# Nanobody variants against a Rhodobacterales MORN repeat protein

The target, a MORN repeat variant from Rhodobacterales (possibly a single domain of it): MRVTLTFLMLLAAPVWAQSFVLKSGDAAFENAELDQRLRGQVLTFFDDGQSKYYEDGRYSYTYANDGGTAYGYWDINPAGAVCIQFLNEQTRCDMYVKNGDRLILITEEGHRFPVRP

The starting binder, a 122-residue nanobody (VHH): EVQLVESGGRLVRTGGSLRLSCAASGFTISDYEMGWFRQAPGKEREVVAAISLNGSMTWHADSVKGRFTISRDNAKNTVYLQMNSLKPEDTAVYYCAAFYMLPGRSGYEEYWGQGTQVTVSS

The site lay mostly on tyrosine-rich strands of the target, with a loop carrying L87 and N88 alongside. The binder's CDR2 covered target Y71, Y73 and L87, while its framework residues D62 and K65 formed salt bridges with target R58 and D56, respectively. Numbering is sequential along each chain and follows no antibody scheme.

Nothing here was measured: structures and binding effects alike were computational predictions. Each step made one swap in the baseline, meaning the best-ranked design up to that point.

## CDR2 side chains and the CDR3 loop

In step 1, the binder was altered by W59F. Its CDR2 tryptophan had rested against target Y54, R58, Y71, G72 and Y73, with hydrogen bonds to the backbone of target Y59 and G72. The predicted grip loosened greatly, and the swap was dropped. The variant could not be placed reliably on the target. Phenylalanine is smaller and lacks the indole NH, so it probably sacrificed both packing and hydrogen bonding.

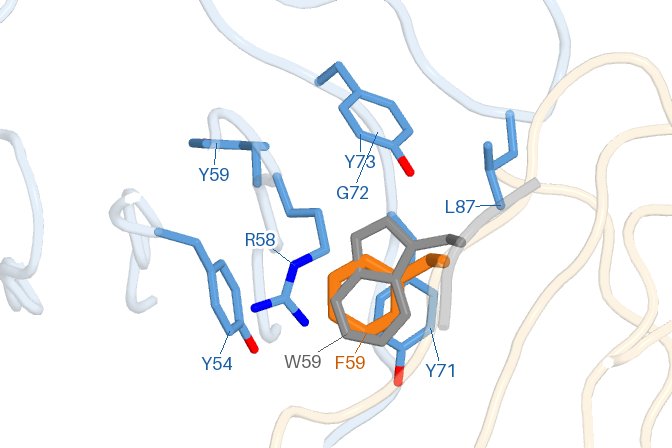
W59F beside target Y54, R58, Y71 and Y73, with the old side chain in gray, the new one in orange and target residues in blue. In every panel, a dashed line is a polar contact in that particular model; the text counts only contacts that most of the models share.

Step 2, M57Y, replaced a CDR2 methionine that touched target Y73, Q85 and L87. In short, the prediction was far worse, and M57 stayed. No dependable binding arrangement emerged. A rigid ring may have been unable to follow a space that the flexible methionine could fit.

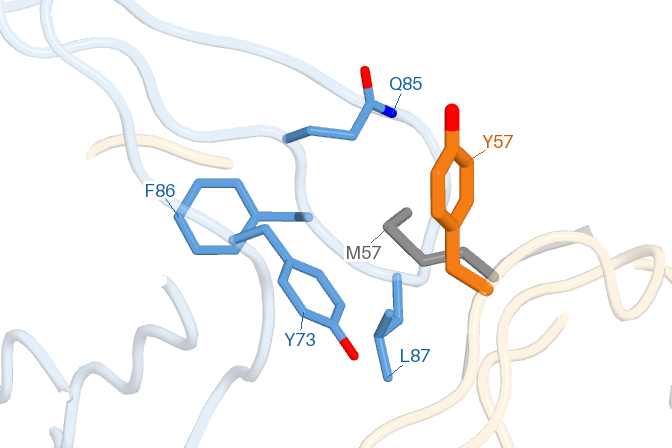
M57Y with target Y73, Q85, F86 and L87.

Step 3 made G104Q in CDR3, where the glycine had no lasting contact with the target. Predicted binding was on par with the baseline, which was left unchanged. The glutamine found no stable partner either, which likely explains why it mattered so little.

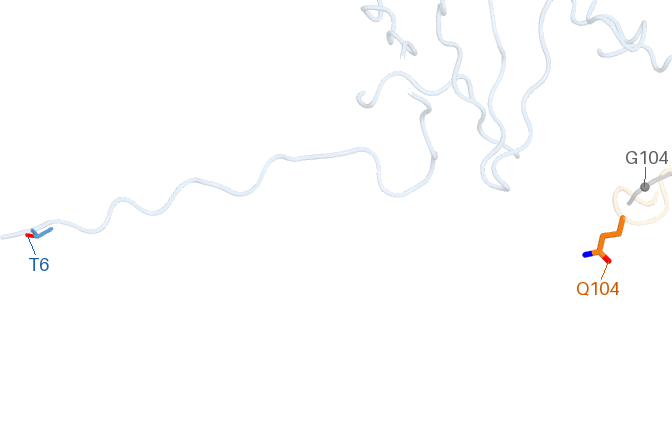
G104Q with target T6.

Step 4, L53D, changed a CDR2 leucine lying against target N88 and E89. According to the structural model, the swap sharply decreased binding, so it was discarded. The binder's placement became uncertain. Aspartate would remove nonpolar surface and bring a negative charge close to target E89, and either effect could have been costly.

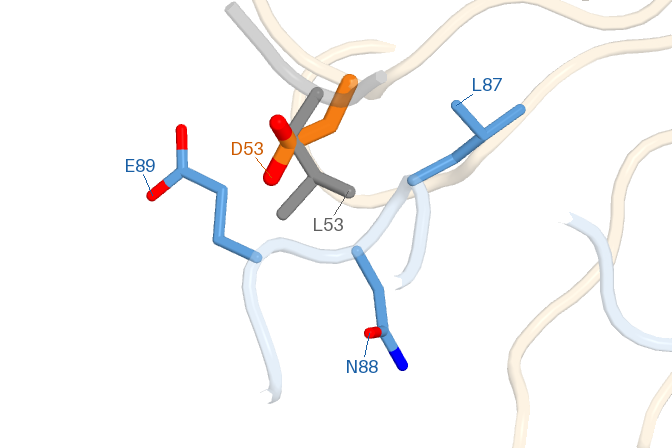
L53D with target L87, N88 and E89.

Step 5 altered CDR3 by F99Q, at a phenylalanine with no consistent target contact. The modelled grip tightened, and F99Q entered the baseline. The glutamine only grazed target T69 and Y71, while binder R105 lost its contact with target Y63. These contacts do not readily explain the gain, though a slimmer, polar residue may have let CDR3 settle differently.

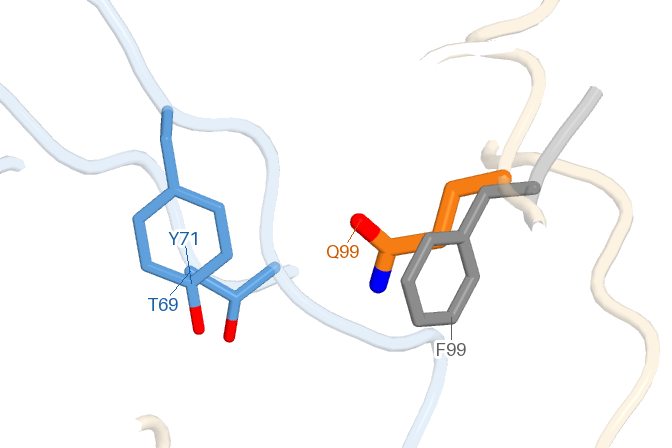
F99Q with target T69 and Y71.

Step 6 tried G104I at the CDR3 glycine, which still had no steady partner. In a word, the computed effect was neutral, and glycine was retained. I104 lay against target Y61 and R92 and made a backbone hydrogen bond to target Y63. Binder M101 also reached target T69, and binder P103 reached target Q90. The cost of rearranging the loop may have cancelled the value of these additions.

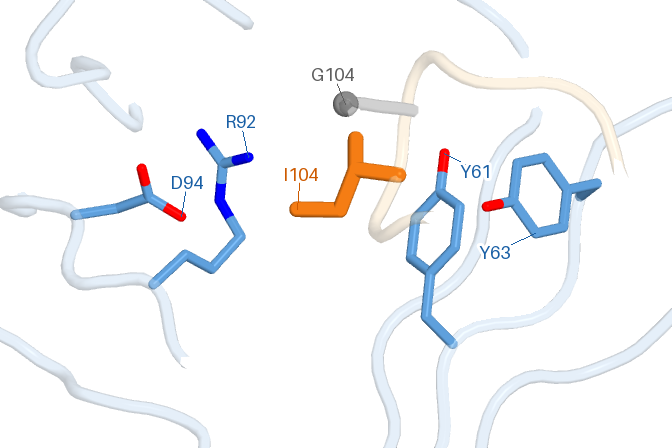
G104I with target Y61, Y63, R92 and D94, the old binder overlaid on the new pose.

## Binder positions 57 to 59, around target Y73

Step 7, W59Q, replaced the tryptophan nestled among target Y54, R58 and Y71 to Y73. Binding was predicted to be far worse than the baseline's, and W59 stayed. The model gave no trustworthy complex. Glutamine can donate a hydrogen bond as tryptophan does, which suggests that a donor without the broad ring was not enough.

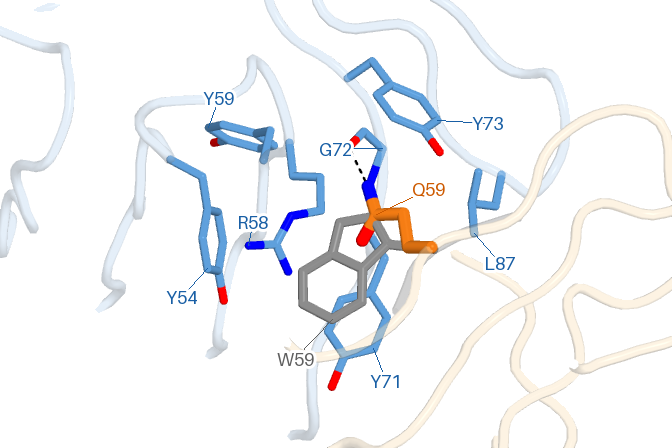
W59Q with target Y54, R58, Y59, Y71, G72 and Y73.

Step 8 made M57L at the methionine spanning target Y73, Q85 and L87. According to the model, binding was essentially unaffected, and the swap was not carried forward. Leucine still met target Y73 and L87 but no longer Q85, and binder L53 lost contact with target E89. An aliphatic side chain of similar size apparently preserved the packing that mattered.

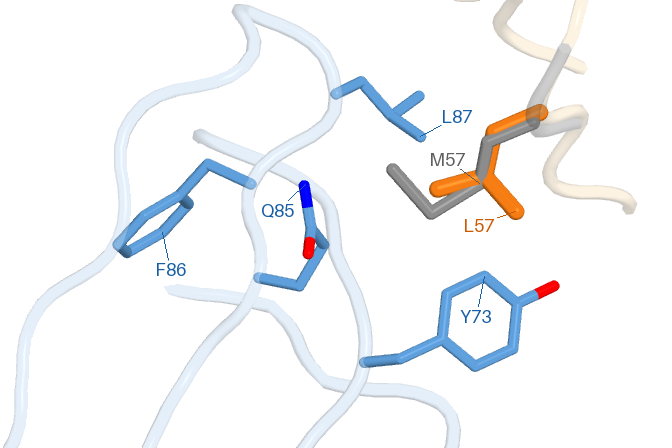
M57L with target Y73, Q85, F86 and L87.

In step 9, M57F altered that same methionine, next to target Y73, Q85 and L87. The binder's expected hold became much looser, so the baseline stood. No reliable pose was found. Since phenylalanine fared as tyrosine had, the likelier problem was the bulk and stiffness of the ring rather than the hydroxyl.

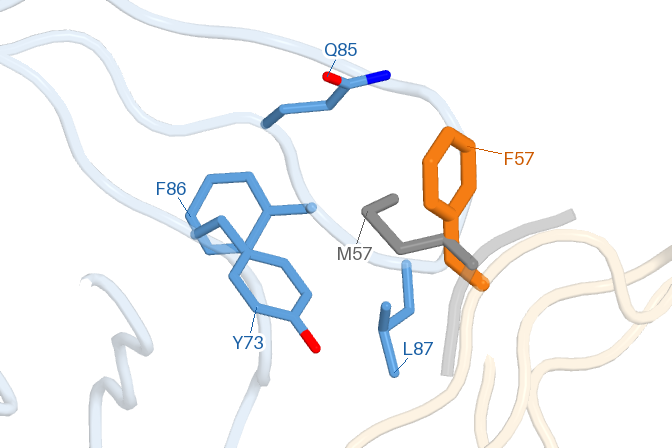
M57F with target Y73, Q85, F86 and L87.

Step 10, T58L, changed a CDR2 threonine whose backbone hydrogen-bonded to target Y73. The predicted verdict was neutral, and T58 remained. Leucine made the same bond. Because that contact used the main chain, the identity of the side chain probably counted for little.

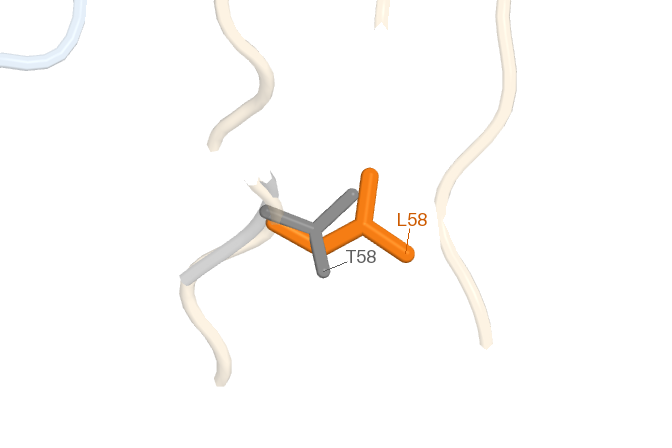
T58L, with no target residue near enough to be drawn.

## Contacts along target G67 to Y73

Step 11 made Y108H in CDR3. In the baseline, this tyrosine leaned on target Y63 and T69 and hydrogen-bonded to the T69 backbone. Computed binding was better than the baseline's, and Y108H was carried forward with F99Q. The histidine formed a hydrogen bond to the backbone of target G67. Its smaller ring may have placed a polar group more comfortably along this strand.

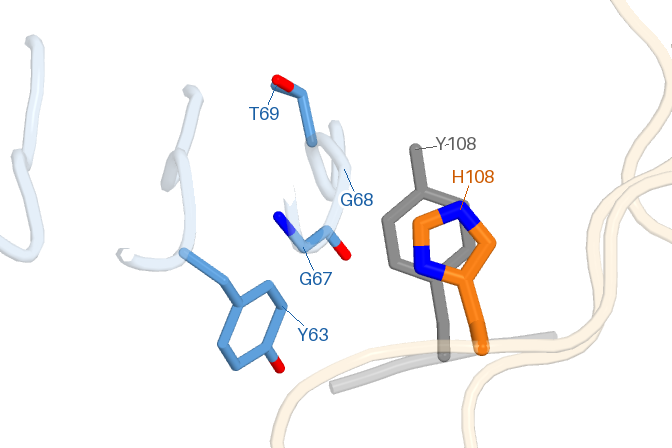
Y108H with target Y63, G67, G68 and T69.

Step 12, W59L, exchanged the tryptophan that contacted target Y54, R58 and Y71 to Y73 and bonded to the target's backbone. The model indicated a large decrease in binding, and the swap was rejected. It left the binder without a well-defined position. Taken with the phenylalanine and glutamine variants, this suggested that hydrophobicity alone could not replace the indole's combination of size, flatness and hydrogen bonding.

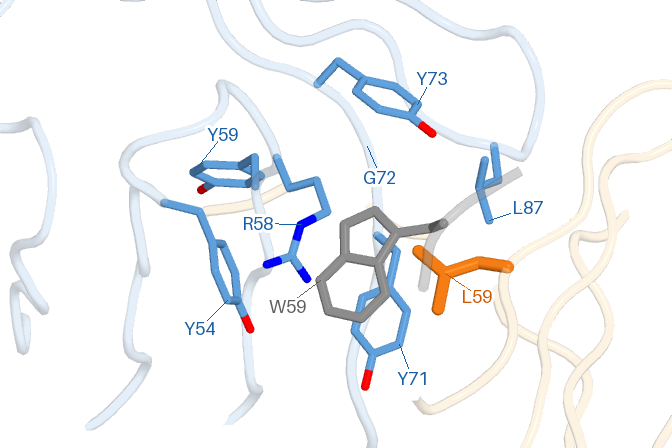
W59L with target Y54, R58, Y59, Y71, G72 and Y73.

## Around target Q85 to E89 and the neighbouring surface

Step 13 altered CDR2 by N54S, where the asparagine had only brushed target E89. The predicted grip grew tighter, and N54S joined the baseline. Serine hydrogen-bonded to target E89 through both its backbone and its side chain. Elsewhere, binder R105 gained a hydrogen bond to target Y61, and binder M57 lost touch with target Q85. The short side chain probably let the hydroxyl and the backbone engage the glutamate together.

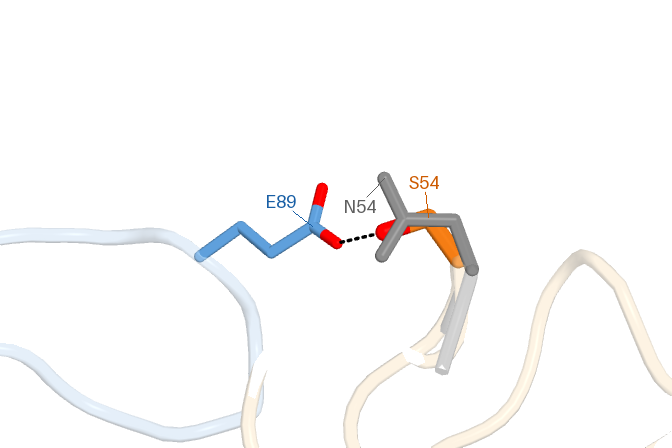
N54S with target E89.

Step 14, E33V, replaced a CDR1 glutamate that sat against target L87. In a word, the prediction was better, and E33V was kept. Valine contacted both L87 and N88 of the target. Binder M57 regained target Q85, while binder M101 lost target Y63. Binder H108 traded contact with target G68 for A70 and added a hydrogen bond between its backbone and that of target G67. A compact nonpolar residue likely suited the target's leucine better than a partly buried charge, although the shifts elsewhere may also have helped.

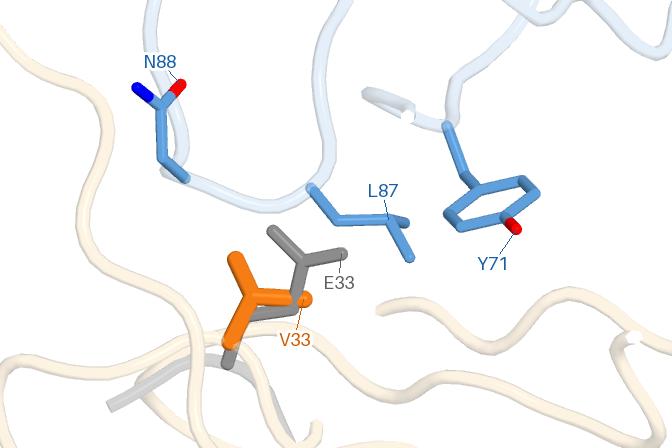
E33V with target Y71, L87 and N88.

Step 15 tried R105M in CDR3. By then the arginine formed a salt bridge with target D47, hydrogen-bonded to target Y61 and rested on target F113. Modelled binding was on par with the baseline, so R105 stayed. Methionine instead lay against target F86, Q90 and R92, with a backbone hydrogen bond to target Y63, and binder H108 lost its backbone pairing with target G67. The loop seemed to have exchanged one set of contacts for another of similar worth.

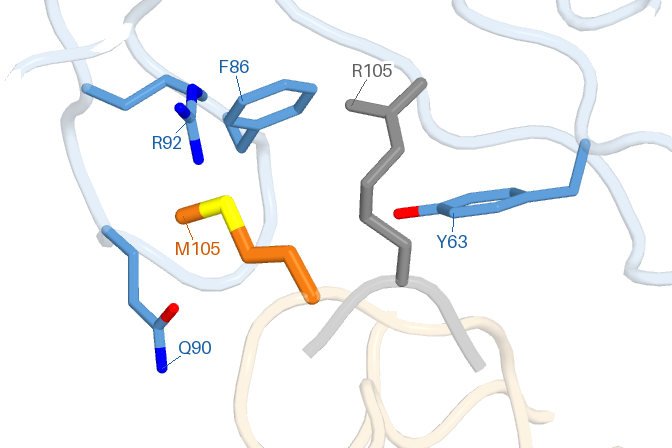
R105M with target Y63, F86, Q90 and R92, the old binder overlaid on the new pose.

Step 16 made M57W at the CDR2 methionine, which was touching target Y73, Q85 and L87. According to the structural model, binding fell steeply, and methionine was retained. Tryptophan kept contact with target Y73 alone. As with the other aromatic residues tried here, the ring was probably too bulky to settle between target Y73 and L87.

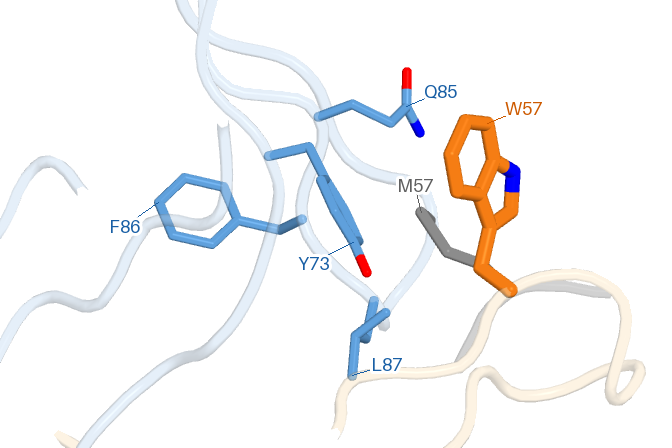
M57W with target Y73, Q85, F86 and L87.

In step 17, S54I replaced the CDR2 serine that hydrogen-bonded to target E89. The computed grip loosened, and S54 stayed. Isoleucine made only glancing contact with that glutamate, and the hydrogen bonds were gone. It has no hydroxyl to offer, and its branching may also have kept the backbone at a distance.

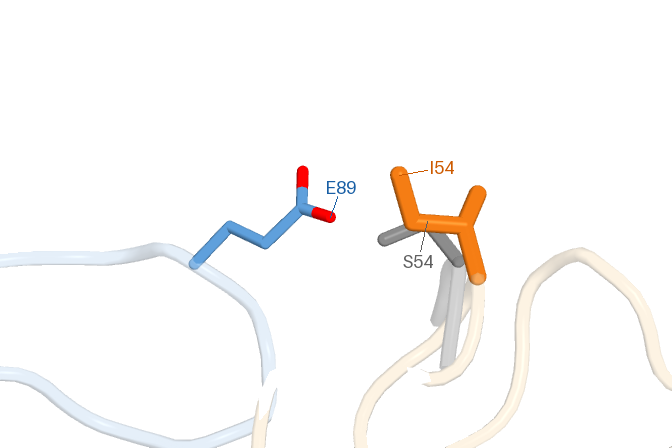
S54I with target E89.

## The interface as a whole

The best design overall was the baseline reached at step 14, carrying E33V+N54S+F99Q+Y108H. Its predicted binding ranked far above that of the starting nanobody, and its interface was modelled with confidence.

Its sequence: EVQLVESGGRLVRTGGSLRLSCAASGFTISDYVMGWFRQAPGKEREVVAAISLSGSMTWHADSVKGRFTISRDNAKNTVYLQMNSLKPEDTAVYYCAAQYMLPGRSGHEEYWGQGTQVTVSS

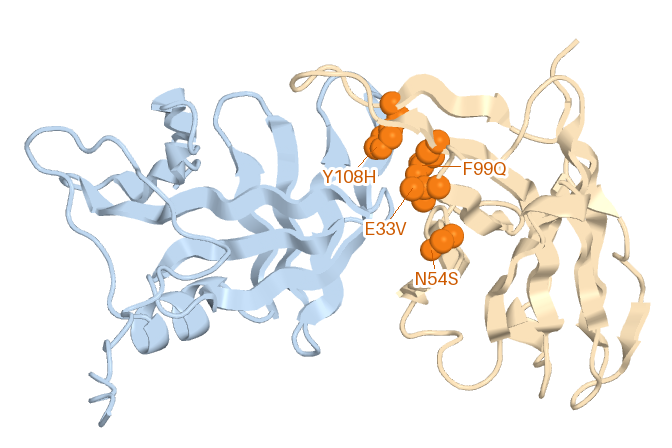
The whole final complex, with the target in pale blue, the binder in pale orange and the side chains that differ from the start as orange spheres.

The predictions favored a binder anchored through CDR2. That meant tryptophan at 59, against the target's tyrosines and backbone, and a non-aromatic hydrophobe, methionine or leucine, at 57 against target Y73 and L87. They also favored leucine over aspartate at binder 53, beside target N88, and a small hydrogen-bond donor, serine, at 54 for target E89. In the binder's framework, F37 and V47 met target Y71, and H60, D62 and K65 made polar contacts with the target's D56 and R58 patch, but those positions were never varied.

Around that anchor, the models preferred a small nonpolar valine at binder 33, glutamine at 99 and histidine at 108. In the final complex, the latter two hydrogen-bonded to the backbone of target T69 and G67, respectively. Binder positions 58, 104 and 105 tolerated the swaps tried, and extra contacts there did not by themselves improve predicted binding.

The predictions argued most strongly against replacing binder W59, putting an aromatic ring at 57 or placing an acidic residue at 53. They also disfavored a branched hydrophobe at 54 and a glutamate at 33, next to target L87.